Researcher: The target is a DUF5678 domain-containing protein from unclassified Candidatus Altiarchaeales: MTEEFLYFKRHLSELEKRYGGEVIAISDKKVIAHGKDMNKVYEDARTIVGNKHIFVTEIPKEKELLIL

The starting design is an antibody Fv: VH: QVQLVQSGGEVKKPGASVKVSCKASGYIGFFPVDSWVRQAPGQGLEWMGWIIDVKDKANYEQKFQGRVTMTTDTSTGTAYMELRSLTSDDTAVYYCARLSLEFDRDSRRRISVVWGQGTTVTVSS VL: DIQLTQSPDSLAVSLGERATINCKSSQSLYDSELKVNVLAWYQQKPGQPPKLLIYWASTRASGVPDRFSGSGSGTDFTLTISSLQAEDVAVYYCQQRRKDPLTFGGGTKVDIK

Folding the sequences together gives this model.
Amino acid sequence: MTEEFLYFKRHLSELEKRYGGEVIAISDKKVIAHGKDMNKVYEDARTIVGNKHIFVTEIPKEKELLIL
Amino acid sequence: QVQLVQSGGEVKKPGASVKVSCKASGYIGFFPVDSWVRQAPGQGLEWMGWIIDVKDKANYEQKFQGRVTMTTDTSTGTAYMELRSLTSDDTAVYYCARLSLEFDRDSRRRISVVWGQGTTVTVSS
Amino acid sequence: DIQLTQSPDSLAVSLGERATINCKSSQSLYDSELKVNVLAWYQQKPGQPPKLLIYWASTRASGVPDRFSGSGSGTDFTLTISSLQAEDVAVYYCQQRRKDPLTFGGGTKVDIK
């Protein structure tokens, strides 16, 4: 279990409230990029942190979780 | 676009177990919602359960409780469904599925569901 | 558990004509906090996985042609194909996520007359 995934899991409620409906990238125990395009968020994050591990994930809105 | 690629079909004897994998092609993050659905030959769709690994939550349909385990491996982007104590009633195509978030040119949110291609499991004596 | 009953079980429609599929739920699918009916429609063509057509009863999913529309609320829902095309030959399922366990309707087979 990566450090970035542990950060995500630990802060999930806050991240859902702040970034619902977006994609986020986590590195260095913080959100370093976010937006609506996963590839752009990943590339923005890569530019910031270089070779460090990046955890990228979509954050659905609450009602979107009720689809599947 | 993310694709879900499932492991190949399997033939099993009654009493055995099967573990189906579902790998996200081109995805670099975590699966926020994983759902598994099966379909027996000539029959309708049957929900098996979902898992939200980041919340340590799983919810299995009652008929599978105790003999199904759903897991994820975020390092490889792979989800797994293991079904134990197989009987001939478990012969089916098994699908994985997840939400996909999209935006149109007006930045309006459009939702889809990405499905794996299906994995045929045949249980025969 | 919430049961979904689809009607008819099968339907034959001439090309270019309207197809109408009904789904009745044993309990209301309306979520008053989120203000949505938690019902989806799926299309499944032979040998293929299902495809999401409609979610929240009436919202068309990404890439779904305009001829597909969903309507209804509470316990009574309808999928309409306004002008049936050859590629619409499939089995159609309604699905609810209002309450666990997630359930599907029994399916409606649509064929060309």
């Amino acid at each position: 279990m990566t450090e970035e995934f542990l950060y995500f899991k630990r802060h999930l409620s806050e991240l859902e409230k702040r970034y619902g409906g977006e994609v986020i990238a986590i590195s260095d125990k913080k959100v370093i990029a976010h937006g609506k395009d996963m590839n752009k968020v990943y590339e923005d994050a890569r530019t910031i942190v270089g070779n460090k591990h990046i955890f990228v994930t979509e954050i659905p809105k609450e009602k979107e979780l009720l689809i599947l | 676009q993310v694709q879900l690629v499932q492991s190949g079909g399997e033939v099993k004897k009654p009493g055995a177990s099967v573990k189906v994998s579902c790998k996200a092609s081109g995805y670099i993050g975590f699966f926020p919602v994983d759902s598994w659905v099966r379909q027996a030959p000539g029959q309708g769709l049957e929900w098996m359960g979902w898992i939200i690994d980041v919340k340590d939550k799983a919810n299995y349909e009652q008929k599978f409780q105790g003999r199904v385990t759903m897991t994820t491996d975020t390092s490889t982007g792979t989800a797994y469904m293991e079904l134990r104590s197989l009987t001939s009633d478990d012969t089916a195509v098994y699908y994985c599925a997840r939400l996909s978030l999209e935006f149109d040119r007006d930045s309006r949110r459009r939702i889809s569901v990405v499905w794996g291609q299906g994995t045929t499991v045949t249980v025969s004596s | 558990d919430i049961q979904l009953t689809q009607s008819p079980d099968s339907l034959a429609v001439s090309l270019g004509e309207r197809a109408t599929i009904n789904c009745k739920s044993s309990q209301s699918l309306y979520d008053s906090e989120l203000k949505v009916n938690v019902l989806a429609w799926y299309q499944q063509k032979p040998g293929q996985p299902p495809k999401l057509l409609i979610y929240w009863a009436s919202t068309r999913a990404s890439g779904v042609p305009d001829r597909f529309s969903g309507s209804g609320s509470g316990t009574d829902f309808t999928l309409t194909i306004s002008s049936l095309q050859a590629e619409d030959v499939a089995v159609y399922y309604c699905q609810q996520r209002r309450k666990d366990p997630l359930t599907f309707g029994g399916g409606t087979k649509v064929d060309i007359k």

How does it sit?

Modeller: The heavy chain meets target F5, F8 and L12, while both chains surround the target's hydrophobic tail, L66, I67 and L68. Salt bridges join H:D56 to K9 and H:R109 to E64. H: and L: mark the antibody's heavy and light chains, unprefixed residues are the target's, and numbering is sequential along each chain. All structures and binding effects here come from computation, not measurement.

Researcher: What about H:D53→E with L:Y55→V?

Modeller: H:D53, in CDR-H2, grazes F5 and K9; framework L:Y55 rests on I67. Predicted affinity increases, making this mutant the parent. The glutamate grazes K9, and the valine still meets I67. A small hydrophobic side chain apparently suffices there, though neither mutation can be credited separately.

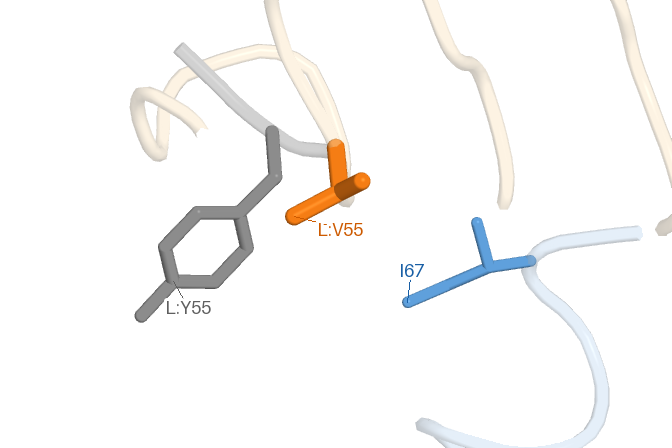
L:Y55→V beside I67, with the old side chain gray, the new one orange and target residues blue. In every panel, a dashed line is a polar contact in that particular model; a bond that most other predictions lack is treated as absent in the text.

Researcher: And H:F30→Y with L:K99→Q?

Modeller: H:F30, in CDR-H1, lies against F5 and F55; L:K99, in CDR-L3, has no lasting contact. Predicted affinity is essentially unchanged, so the parent stays. The tyrosine moves to F8 and P60, while the glutamine remains unengaged.

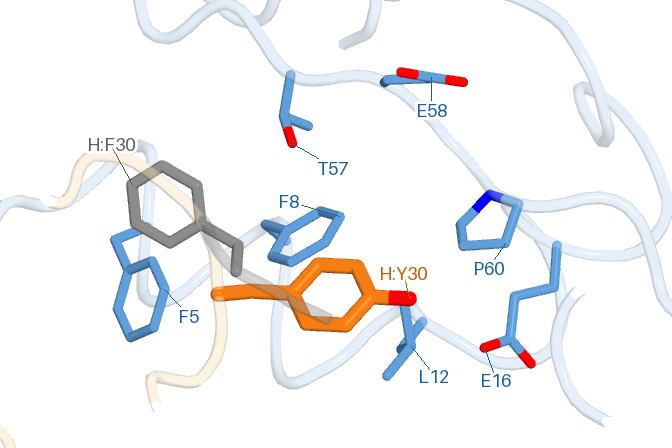
H:F30→Y with F5, F8 and P60.

Researcher: What does H:F30→Y do alone?

Modeller: Replacing only that ring against F5 and F55 also leaves predicted affinity level, and the mutation is not kept. Tyrosine again meets F8 and P60, probably trading one hydrophobic patch for a comparable one.

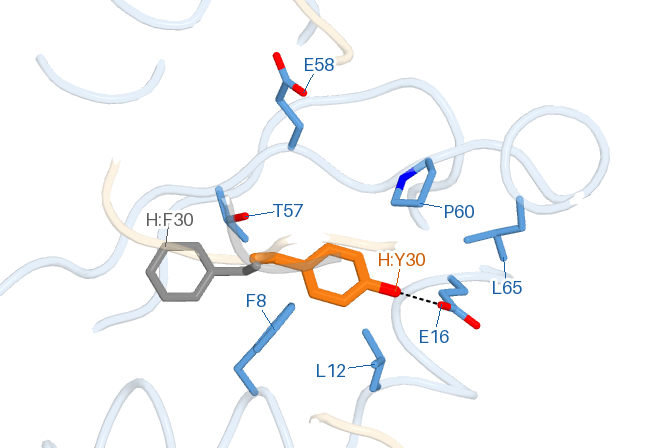
H:F30→Y with F8, L12 and P60.

Researcher: How about H:L101→A with H:F103→V, in CDR-H3?

Modeller: The leucine touches P60 and E64; the phenylalanine covers G21, E22, V23 and E58. The pair is expected to reduce affinity. Alanine only brushes E58 and E64, and valine K36, suggesting they are too short to cover this surface.

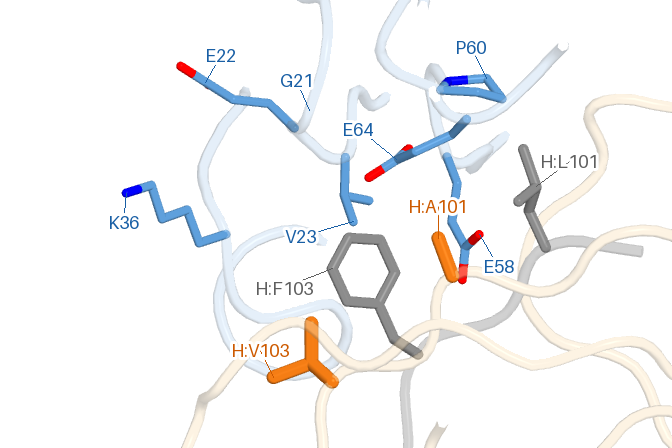
H:L101→A and H:F103→V with G21, K36, E58, P60 and E64.

Researcher: And H:F31→R with L:R97→Y?

Modeller: H:F31, in CDR-H1, sits against F8, L12 and P60. L:R97, in CDR-L3, lies along L66 and L68 and hydrogen-bonds to the L68 backbone. Predicted affinity decreases sharply. The mutant cannot be placed reliably, so its contacts are unknown. A charge in a hydrophobic patch or a disturbed hold on the tail could be responsible.

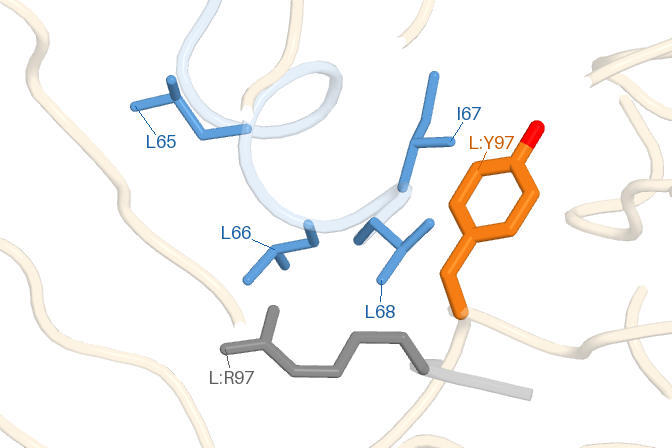
L:R97→Y with L65 through L68.

Researcher: What about H:F30→L with H:V113→W?

Modeller: H:F30 contacts F5 and F55; H:V113, in CDR-H3, contacts L68. This is expected to reduce affinity greatly. No dependable arrangement emerges. Tryptophan may crowd the tail, but losing the phenylalanine ring could also matter.

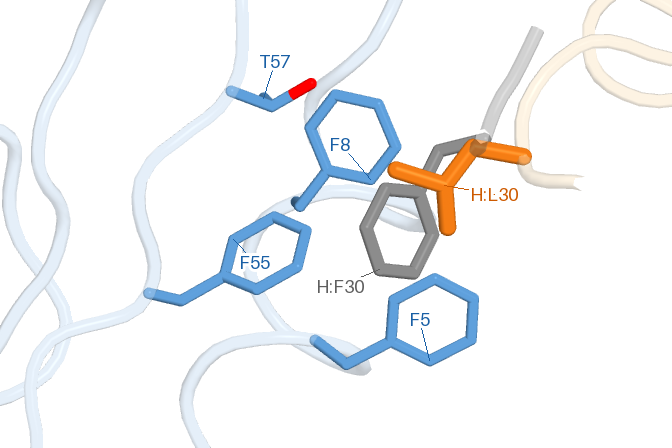
H:F30→L with F5, F8, F55 and T57.

Researcher: And H:I52→Q, in CDR-H2?

Modeller: The isoleucine has no persistent target contact. The mutation is expected to enhance affinity and joins the parent. Glutamine makes none either, but H:F30 gains L12, H:P32 gains P60 and H:V54 gains K9. The effect may be indirect, through how the loops settle.

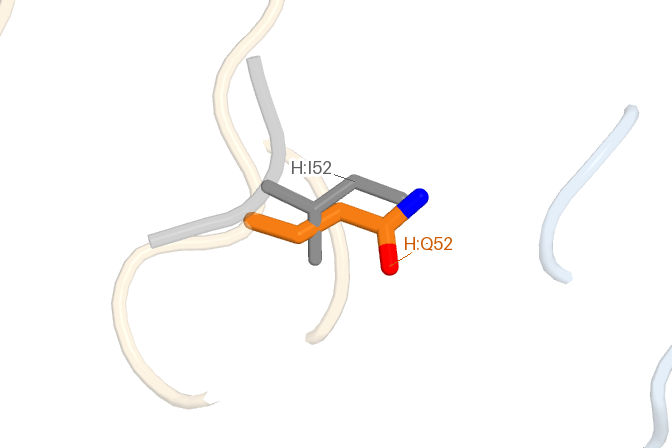
H:I52→Q, with no target residue close enough to draw.

Researcher: How about H:S35→N with L:R97→F?

Modeller: H:S35, in CDR-H1, skims L68, whose backbone L:R97 holds. There is a large decrease in predicted affinity. The complex is too uncertain to read, though phenylalanine cannot donate arginine's hydrogen bond, and asparagine might crowd L68.

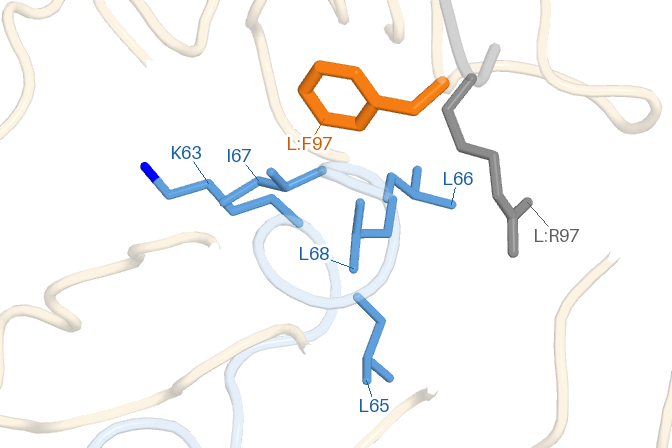
L:R97→F laid onto the parent's pose, with K63 and L65 through L68.

Researcher: And L:L34→P with L:R97→Q?

Modeller: L:L34, in CDR-L1, leans on E62 and K63, and L:R97 on L66 and L68. Predicted affinity decreases steeply. Proline touches K63 and L66. Glutamine still lines the tail but hydrogen-bonds to the backbone of I67 instead of L68, and L:Q95 loses its own bond to I67. This rearrangement may be costly, or proline may distort its loop.

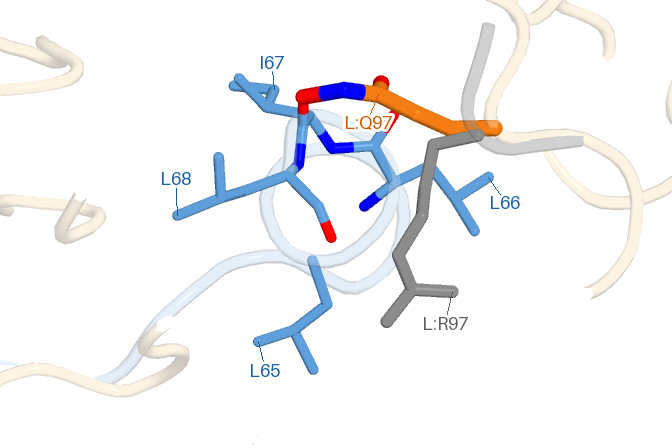
L:R97→Q with L65 through L68.

Researcher: What does L:D31→I do?

Modeller: This CDR-L1 aspartate scarcely reaches L66. Predicted affinity holds steady, and the parent stays. Isoleucine hardly touches L66 either, so its hydrophobic surface probably goes unused.

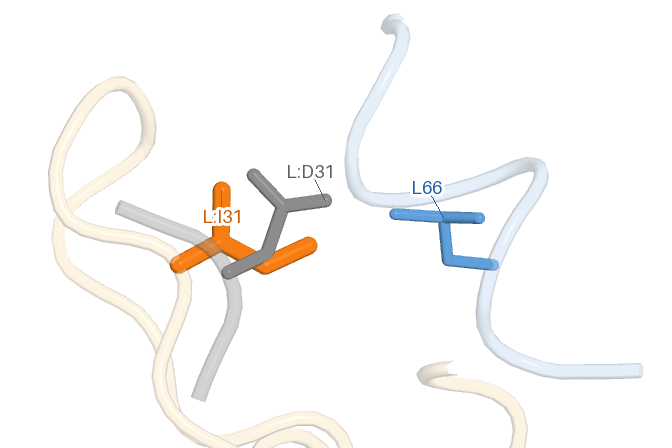
L:D31→I beside L66.

Researcher: And L:L34→I?

Modeller: The leucine meets E62 and K63. No appreciable change in affinity is expected, so leucine remains. Its isomer keeps both contacts, consistent with their similar size, although H:F30 loses L12.

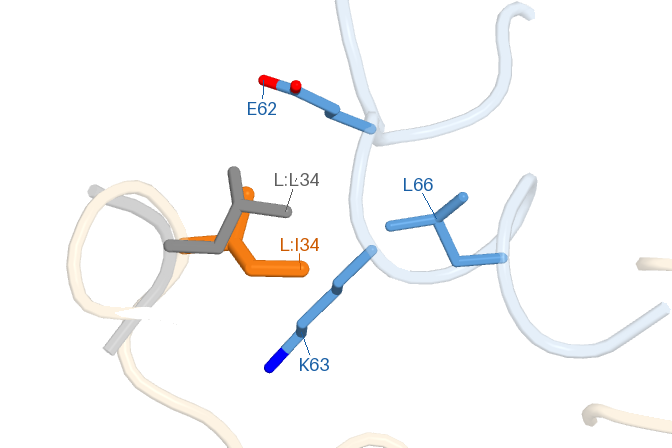
L:L34→I with E62, K63 and L66.

Researcher: What about H:F30→Y with H:L99→R?

Modeller: In this parent, H:F30 touches F8, L12 and P60, and H:L99, in CDR-H3, touches I67. Predicted affinity increases, and both mutations are carried forward. Tyrosine nestles among F5, F8, F55 and T57, with a backbone-to-backbone hydrogen bond to V56. Arginine spans L65 and I67, while H:Y27 gains M38 and H:I28 gains Y42. Since tyrosine alone was neutral in an earlier parent, the benefit plausibly comes from arginine's reach or from the combination.

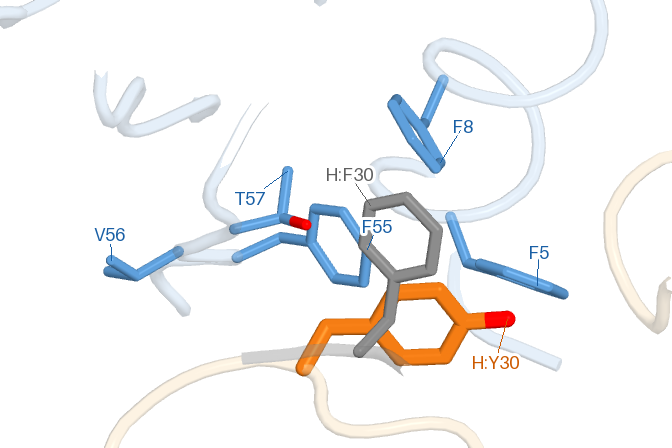
H:F30→Y with F5, F8, F55, V56 and T57, the old binder laid onto the new pose.

Researcher: And H:R99→M?

Modeller: The arginine lies across L65 and I67. Replacing it is expected to reduce affinity greatly. Methionine turns to P60 and E64, while H:Y30 loses F5 and F55 and H:I28 loses Y42. A long hydrophobic chain is apparently insufficient; arginine's charged tip may help orient it and keep CDR-H1 seated.

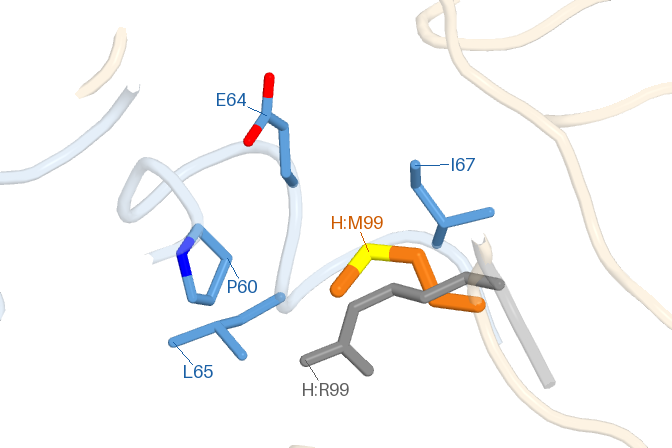
H:R99→M with P60, E64, L65 and I67.

Researcher: How about H:L101→E with H:E102→Y?

Modeller: H:L101 now covers E58, P60 and E64, with a backbone hydrogen bond to E58, which H:E102 only skims. Predicted affinity decreases. The binder shifts: glutamate merely brushes L65, tyrosine brushes E64 and L65, and H:R99 leaves L65 and I67. Repulsion between the new glutamate and acidic E58 and E64 is a plausible cause, though tyrosine may contribute.

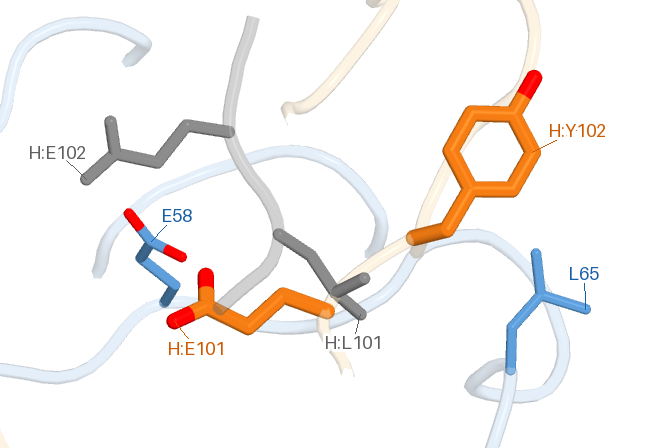
H:L101→E and H:E102→Y with E58 and L65, the old binder laid onto the new pose.

Researcher: And L:L34→Y?

Modeller: Here the leucine rests on E62, K63 and L66. The mutation is expected to reduce affinity. Tyrosine keeps those partners, so local contacts do not explain it. Its bulk may act indirectly, as H:R109 ends up near the like-charged K61 and H:F103 loses G21.

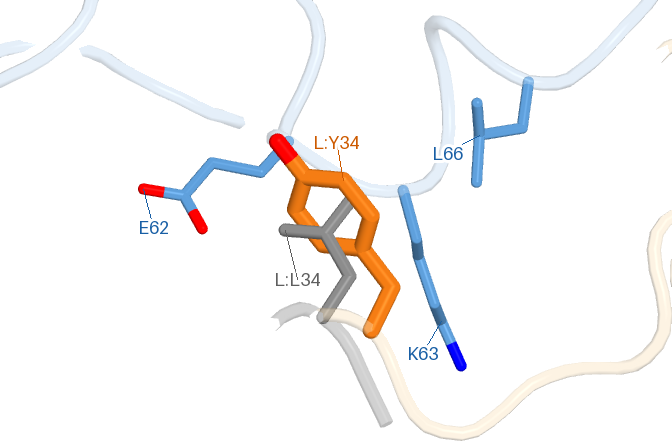
L:L34→Y with E62, K63 and L66.

Researcher: Which design comes out best?

Modeller: The parent carrying H:F30→Y, H:I52→Q, H:D53→E, H:L99→R and L:Y55→V. Its interface is confidently modelled, and its predicted affinity is far above the starting design's: VH: QVQLVQSGGEVKKPGASVKVSCKASGYIGYFPVDSWVRQAPGQGLEWMGWIQEVKDKANYEQKFQGRVTMTTDTSTGTAYMELRSLTSDDTAVYYCARRSLEFDRDSRRRISVVWGQGTTVTVSS VL: DIQLTQSPDSLAVSLGERATINCKSSQSLYDSELKVNVLAWYQQKPGQPPKLLIVWASTRASGVPDRFSGSGSGTDFTLTISSLQAEDVAVYYCQQRRKDPLTFGGGTKVDIK

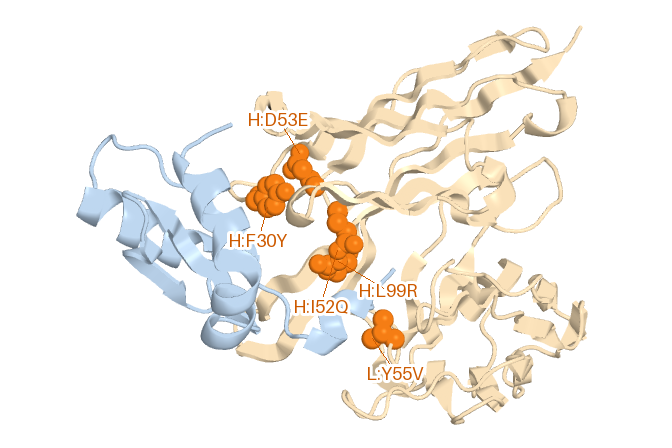
The final complex, with the target pale blue, the binder pale orange and the mutated side chains as orange spheres.

Researcher: What does this target want from a binder?

Modeller: The predictions favor enclosing its tail, with H:R99 across L65 and I67, L:R97 holding the L68 backbone, and hydrophobic L:V55, L:W56 and H:V113 around I67 and L68. They also favor an aromatic ring at H:30 near F5 and F8, substantial hydrophobic side chains at H:101 and H:103, leucine or isoleucine at L:34, and glutamine at H:52, outside direct contact.

They disfavor methionine at H:99 and tyrosine at L:34. Shrinking H:101 and H:103, putting an acid at H:101, enlarging H:113 and replacing L:R97 also look risky, although that evidence comes only from paired mutations.